Mutating a minibinder against ribosomal protein bL25

The target was large ribosomal subunit protein bL25 from Campylobacterales.

Target sequence: MLEGQVRAKLSKSERKTLRKEGYLLANLYGHNVPNVYATFHTNDFIRFLKHKPTLDFQVKVGEKAYQVVVQNYQKDPVSNALMHVDLLVLNTGAVSKFHVPVKVHGTPVGLKNKGILMISKSRVQVACKPEDLISSFELDVSSLDVGDVILVRDLKVPASVKILENPNNAVVGVIKAK

Starting binder: MDEELFNELEFDFAFEFSPVTALYKIIQLVMEENGDPEVLKEMFDYVKENYDMDPEELEDYKEIKRAFMQ

In silico complex, binder last:
Amino acid sequence: MLEGQVRAKLSKSERKTLRKEGYLLANLYGHNVPNVYATFHTNDFIRFLKHKPTLDFQVKVGEKAYQVVVQNYQKDPVSNALMHVDLLVLNTGAVSKFHVPVKVHGTPVGLKNKGILMISKSRVQVACKPEDLISSFELDVSSLDVGDVILVRDLKVPASVKILENPNNAVVGVIKAK
Amino acid sequence: MDEELFNELEFDFAFEFSPVTALYKIIQLVMEENGDPEVLKEMFDYVKENYDMDPEELEDYKEIKRAFMQ
Repeated sequence: MLEGQVRAKLSKSERKTLRKEGYLLANLYGHNVPNVYATFHTNDFIRFLKHKPTLDFQVKVGEKAYQVVVQNYQKDPVSNALMHVDLLVLNTGAVSKFHVPVKVHGTPVGLKNKGILMISKSRVQVACKPEDLISSFELDVSSLDVGDVILVRDLKVPASVKILENPNNAVVGVIKAK
Repeated sequence: MDEELFNELEFDFAFEFSPVTALYKIIQLVMEENGDPEVLKEMFDYVKENYDMDPEELEDYKEIKRAFMQ
């Protein structure tokens, strides 16, 4: 379980100081949940995300535990440092929008024909209740040759999940390498 | 290793990618620049050292590595 601390609303200079000291600012929010201002150690947050098994995860902020997803984040445009995350607290029964990652399996036949796999969408936006949330779109690319593509319309979801992307958009494809 | 490429991948790997998906994204990014084999090697080693791979993922890793690390 990832641990964070409750924080007060901070001035601009206080936020800059905390980020310089290696802290990530966070905001927890959700249906029937008052906003919670939090901090996490930036490196601990990233390390935890690296090893979590599902899209959603549990955080302890103060004395309370929350089941959350990263709904939005902000990076510094110059340094690319992670500055802030918005954590949506999951609430059973409330439809929300989520960005579900694409995970590929296999090795395309097109690699033998000097192709490379292009990932055009690393995440796909869906609408569903948290209890119906899938952790990833699992795509087997082993049959793909140069020129082949998997489209959004080719993705399979339970009836309880609605894909919010253009069905004609490519998700992954194999193109010839230069 | 290019620090901009590393910083971009570190959070995205943590947030969005399996090890195999990360390898394909790395290849895409490196080949779009210049296809530097030393950069590819460093990124393959990074994924191997920092992610747990199940047997199927490890087999994919080996096949992908063989295709690009000749």

All structures and binding changes here came from computational prediction, and none was measured.

The first candidate was E4R, in binder helix 1, where Glu4 only grazed target Asn80. Against the target, the E4R form was predicted to perform better than the starting design. Arg4 lay against target Ser79 and Asn80, with a backbone hydrogen bond to the latter. Nearby, binder Asn7 engaged the same loop and binder Glu8 formed a salt bridge with target Lys75, so the gain probably came from anchoring this end of the helix. This became the current lead.

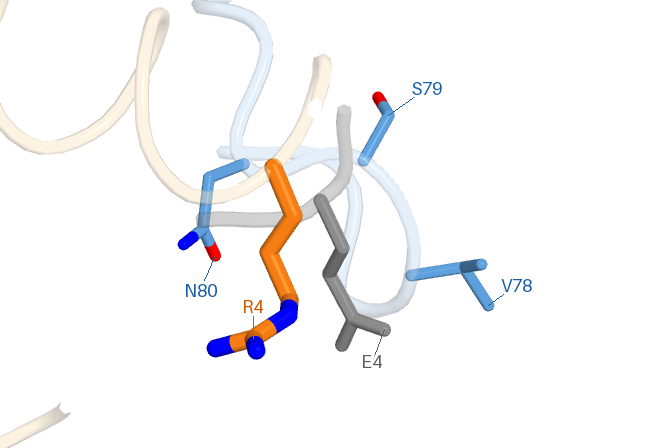
E4R beside target Val78, Ser79 and Asn80, with the old side chain gray, the new one orange and target residues blue. Throughout, dashed lines are the polar contacts of just the one model drawn; the text goes by what most predictions agree on, which may be fewer bonds.

Y24H changed a helix 2 tyrosine that contacted target Val104, Pro108 and Leu117 and hydrogen-bonded to the Gly106 backbone. So here's the deal with this variant: it was predicted to bind about as well as the current lead. His24 kept only the Leu117 contact, suggesting that the others were dispensable. The lead retained Tyr24.

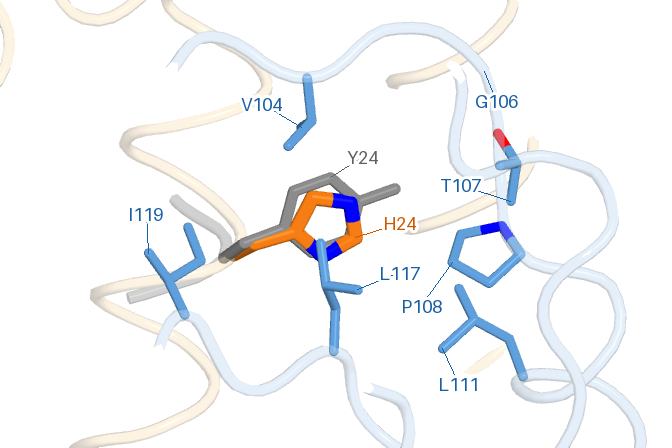
Y24H with target Val104, Gly106, Pro108 and Leu117.

E16I replaced a helix 1 glutamate that brushed target Pro101, Val102, Ser122 and Arg123. With E16I introduced, predicted affinity fell sharply. Ile16 settled against target Lys103 and Ser135, while binder Tyr24 traded target Val104 and Gly106 for Ile116. The hydrophobic side chain may have nudged the binder into a poorer fit.

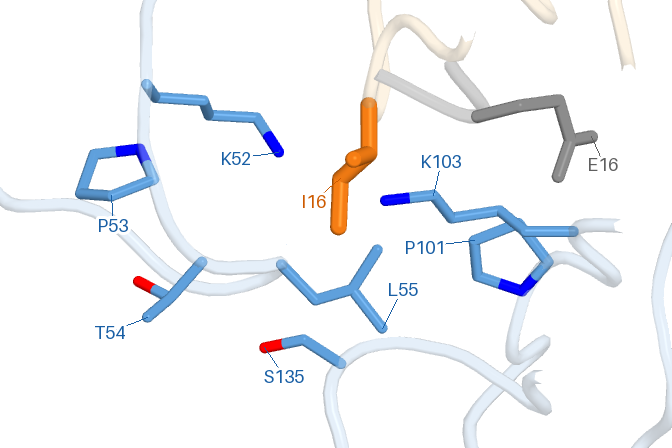
E16I near target Pro101, Lys103 and Ser135.

D12E lengthened a helix 1 aspartate that had no consistent contact with the target. Following D12E, modelled binding was essentially unaltered. Glu12 found no partner either, as seems reasonable for a conservative change outside the interface, although binder Tyr51 now touched target Lys50. The mutation was not kept.

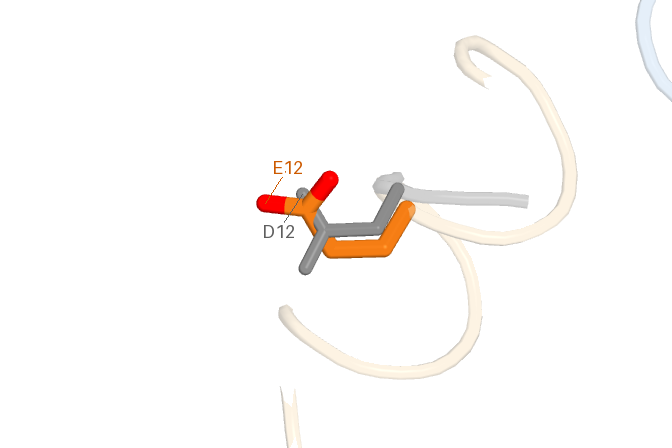
D12E, with no target residue close enough to be drawn.

F11T removed a helix 1 ring that rested against target Tyr73, Lys75 and Leu82. The F11T form performed on a par with the current lead in the prediction. Thr11 hydrogen-bonded to target Lys75, which may have offset the lost packing. Phe11 stayed.

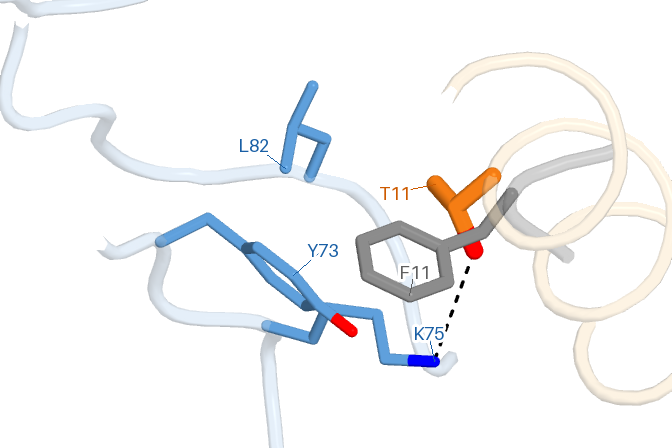
F11T with target Tyr73, Lys75 and Leu82.

S18D altered the loop after binder helix 1, where Ser18 sat against target Lys103. This variant was predicted to bind much worse. Asp18 still touched Lys103, but binder Glu8 lost its salt bridge and binder Tyr24 let go of target Gly106 and Pro108. An acid beside a lysine looks attractive, yet this spot may need a small, neutral residue for the flanking helices to seat properly.

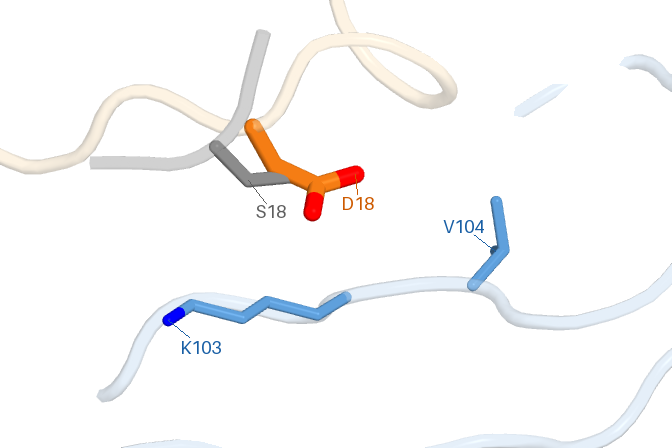
S18D beside target Lys103 and Val104.

F13L swapped out a helix 1 phenylalanine that leaned on target Lys50. With F13L introduced, computed affinity held steady. Leu13 hardly reached Lys50, but binder Tyr51 picked up that contact and binder Phe15 gained a backbone hydrogen bond to target Arg123, perhaps compensating. The current lead still carried only E4R.

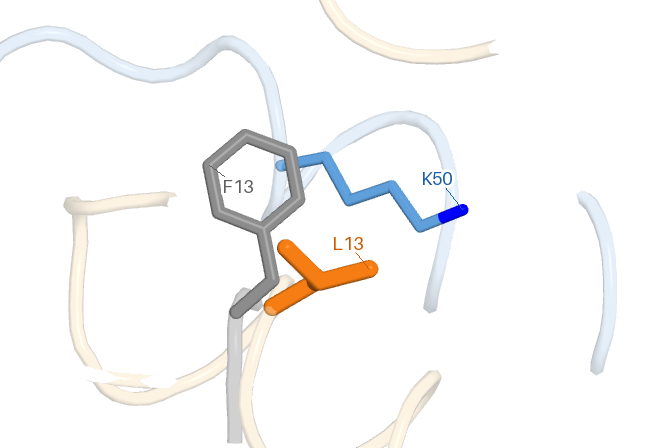
F13L next to target Lys50.

In R4L/F13Y/Y24F/E57D, the outgoing Arg4 had held target Ser79 and Asn80, Phe13 had touched target Lys50, and Tyr24 had met target Val104, Gly106, Pro108 and Leu117. Glu57, in binder helix 4, had no regular partner. Following these mutations, predicted binding was greatly reduced. Leu4, Tyr13 and Asp57 made no lasting contacts, while Phe24 touched target Pro108, Leu111 and Leu117. Binder Asn7 also lost its bond to target Ser79. Losing the helix 1 anchor is a plausible cause, though no mutation was tested alone.

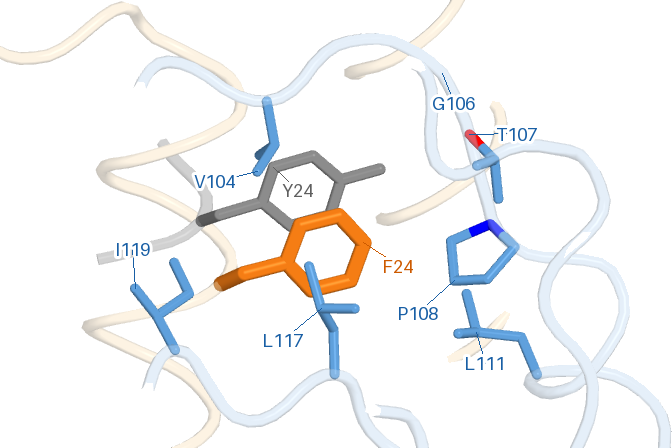
Y24F among target Val104, Gly106, Pro108, Leu111 and Leu117.

Next came E3M/E8V/F13W/K25Y. Binder Glu3 had skimmed target Ser79, Glu8 had bonded to target Lys75 and Asn80, Phe13 had met target Lys50, and Lys25 in helix 2 had rested on target Ile119. This form was predicted to perform worse than the current lead. Trp13 and Tyr25 kept their predecessors' partners and Met3 grazed Asn80, but Val8 made no stable contact and binder Arg4 lost part of its hold. Valine cannot form a salt bridge, which makes E8V a suspect, albeit an unproven one.

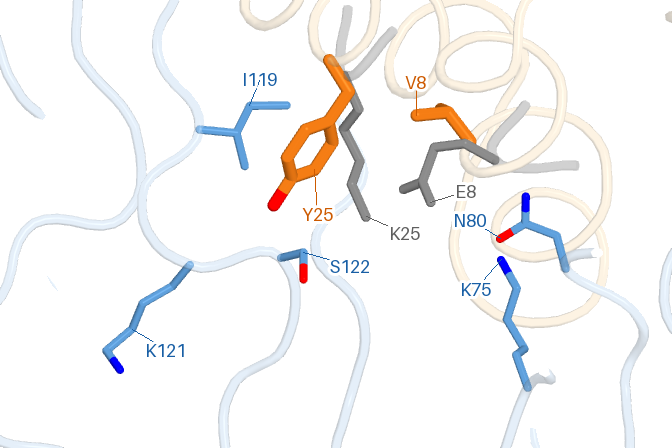
K25Y and E8V with target Lys75, Asn80, Ile119 and Ser122.

A67R put a long, charged side chain in helix 4, where Ala67 touched target Leu111. Here's the deal with A67R: it bound far worse in the model. Arg67 hydrogen-bonded to the backbones of target Leu111, Lys114 and Gly115, but binder Arg4 and Tyr24 lost hydrogen bonds of their own. Accommodating the arginine probably disturbed the wider fit by more than the new bonds repaid.

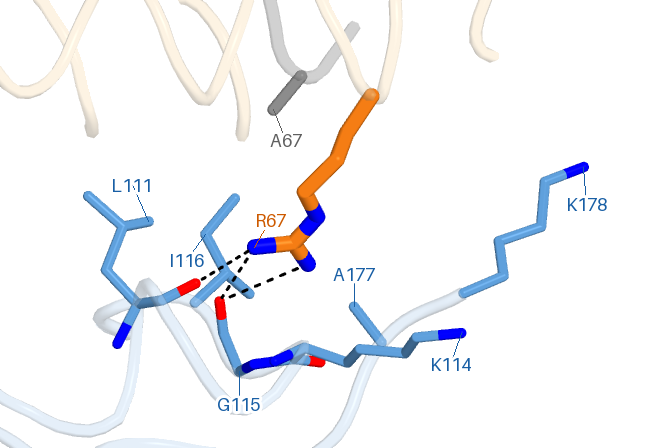
A67R near target Leu111, Lys114 and Gly115, with the old binder laid onto the new pose.

E16T again replaced the glutamate lying loosely by target Pro101, Val102, Ser122 and Arg123. With E16T introduced, predicted affinity rose. Thr16 only brushed target Pro101, Val102 and Lys103, so the contacts do not explain the gain. A small, neutral, polar residue may fit here more easily than either glutamate or isoleucine. E4R/E16T became the current lead.

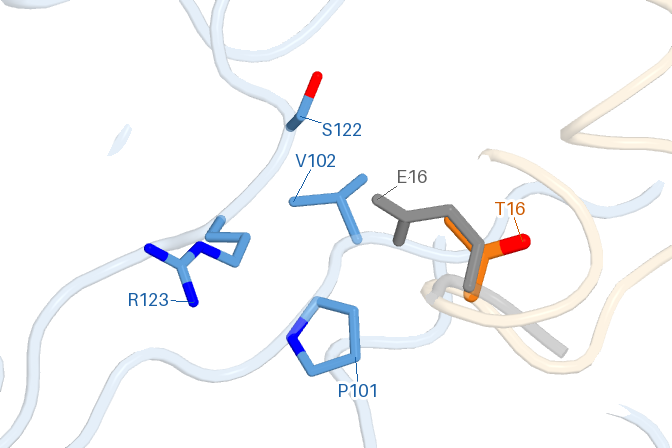
E16T with target Pro101, Val102, Ser122 and Arg123.

A14Q enlarged a helix 1 alanine nestled against Ile46 and Leu49 on a target helix. Following A14Q, computed binding was strongly reduced. Gln14 retained only Ile46, and binder Arg4 lost its backbone hydrogen bond to target Asn80. This hydrophobic patch likely suited a methyl group much better than a long, polar amide.

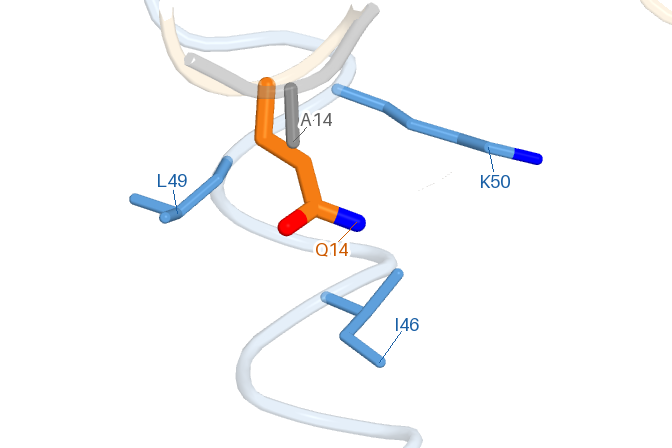
A14Q against target Ile46, Leu49 and Lys50.

Y24H was then tried on the new lead, where Tyr24 still met target Val104, Gly106, Pro108 and Leu117. The Y24H form was predicted to perform on a par with the current lead. Once more His24 touched only Leu117, supporting the idea that the tyrosine's hydrogen bond added little. It was not adopted here.

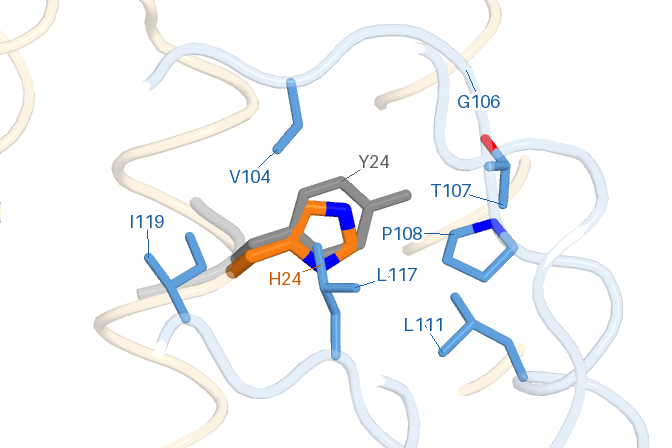
Y24H beside target Val104, Gly106, Pro108 and Leu117.

R4H/E10D/F17L/F68M spanned the binder. Arg4 had gripped target Ser79 and Asn80, Glu10 had paired with target Lys50, loop residue Phe17 had touched target Lys52, Leu55 and Pro101, and Phe68 in helix 4 had covered target Leu111 and Ile116. This variant was expected to bind much worse. Asp10 preserved the salt bridge, but His4 kept only Ser79, Leu17 kept only Lys52, and Met68 scarcely reached Ile116. Thinning several patches at once probably added up, though the blame cannot be apportioned.

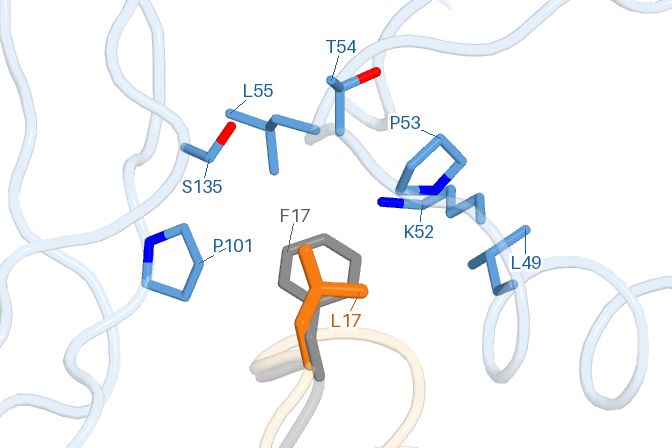
F17L near target Lys52, Leu55 and Pro101.

Q28I changed a helix 2 glutamine that lay against target Met118 and hydrogen-bonded to the Ile119 backbone. With Q28I introduced, modelled affinity fell steeply. Ile28 kept Met118 without the hydrogen bond, the binder shifted, and its Arg4 came away from target Ser79 and Asn80. A side chain that branches close to the backbone may fit poorly against this target strand.

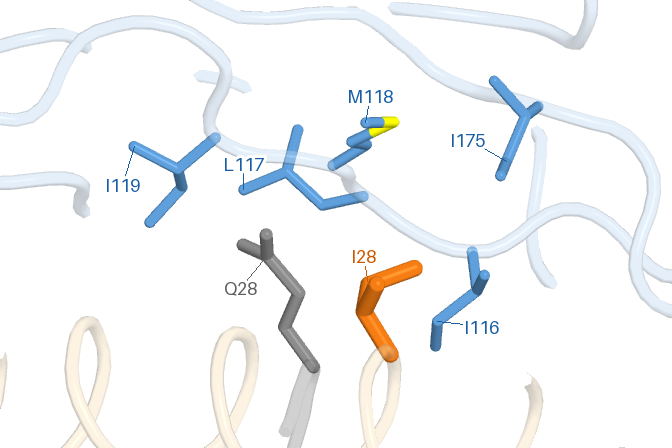
Q28I with target Ile116, Met118 and Ile119.

F15M/F17G/Y24H/Q28Y ran from helix 1 into helix 2. Binder Phe15 had contacted target Leu49, Val70, Tyr73 and Leu82, and Phe17 had met target Lys52, Leu55 and Pro101. Tyr24 had its usual partners, including target Leu117, and Gln28 had engaged target Met118 and Ile119. Following these mutations, predicted binding was enhanced, and the candidate became the current lead. Met15 kept Val70 and Tyr73, Gly17 grazed target Lys103, and His24 kept Leu117. Tyr28 spread across target Ile116 and Met118, while binder Thr21 gained contact with target Lys103. Aromatic packing may have replaced the glutamine's hydrogen bond, and glycine may have relaxed the loop. Y24H alone had been neutral, but the other mutations were never isolated, so none can take the credit.

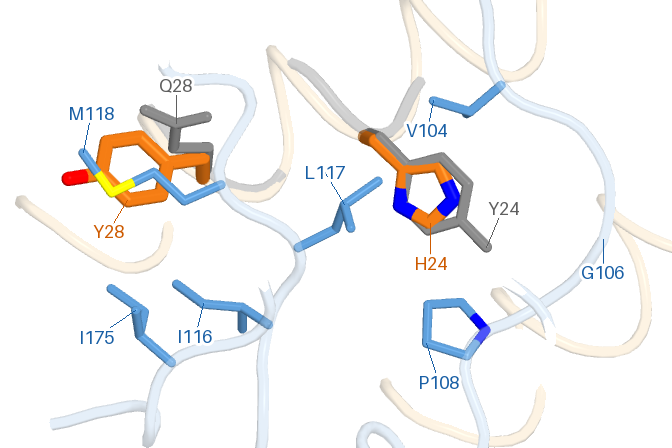
Y24H and Q28Y with target Val104, Ile116, Leu117 and Met118.

The best design overall was therefore E4R/F15M/E16T/F17G/Y24H/Q28Y, predicted to bind far better than the start, with a confidently modelled interface.

Final binder: MDERLFNELEFDFAMTGSPVTALHKIIYLVMEENGDPEVLKEMFDYVKENYDMDPEELEDYKEIKRAFMQ

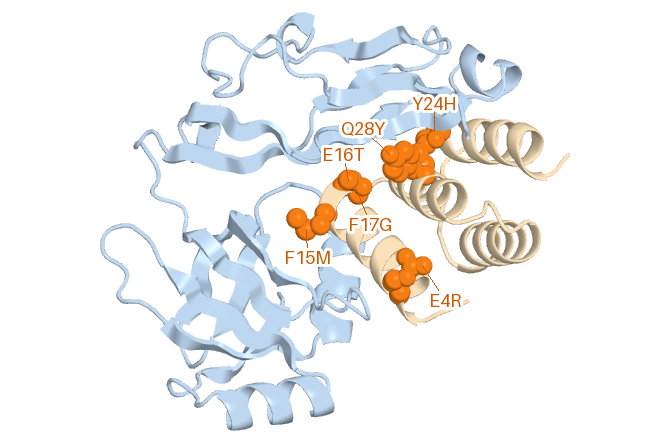
The final complex, with the target pale blue, the binder pale orange and side chains that differ from the start as orange spheres.

For this target, the predictions favored a polar anchor early in binder helix 1, with Arg4 and Asn7 on the target's Ser79 and Asn80 loop and Glu8 paired with target Lys75. Further along, they favored a small Ala14 against target Ile46 and Leu49, and retained a hydrophobic residue at 15 against target Val70 and Tyr73. Around the binder loop, small uncharged residues did best, namely Thr16 and Ser18, with Gly17 accepted in combination. The hydrophobic target stretch from Ile116 to Met118 was covered by a tyrosine or histidine ring at binder position 24, plus Tyr28 and Met31, while binder Ala67 and Phe68 met target Leu111.

Binder positions 11, 12 and 13 tolerated the single mutations tried. The predictions argued against isoleucine at 16 or 28, aspartate at 18, long polar side chains at 14 or 67, and combinations that stripped the helix 1 anchor. Above all, they favored preserving the fit of the whole interface, since new local contacts often came with losses far from the mutation.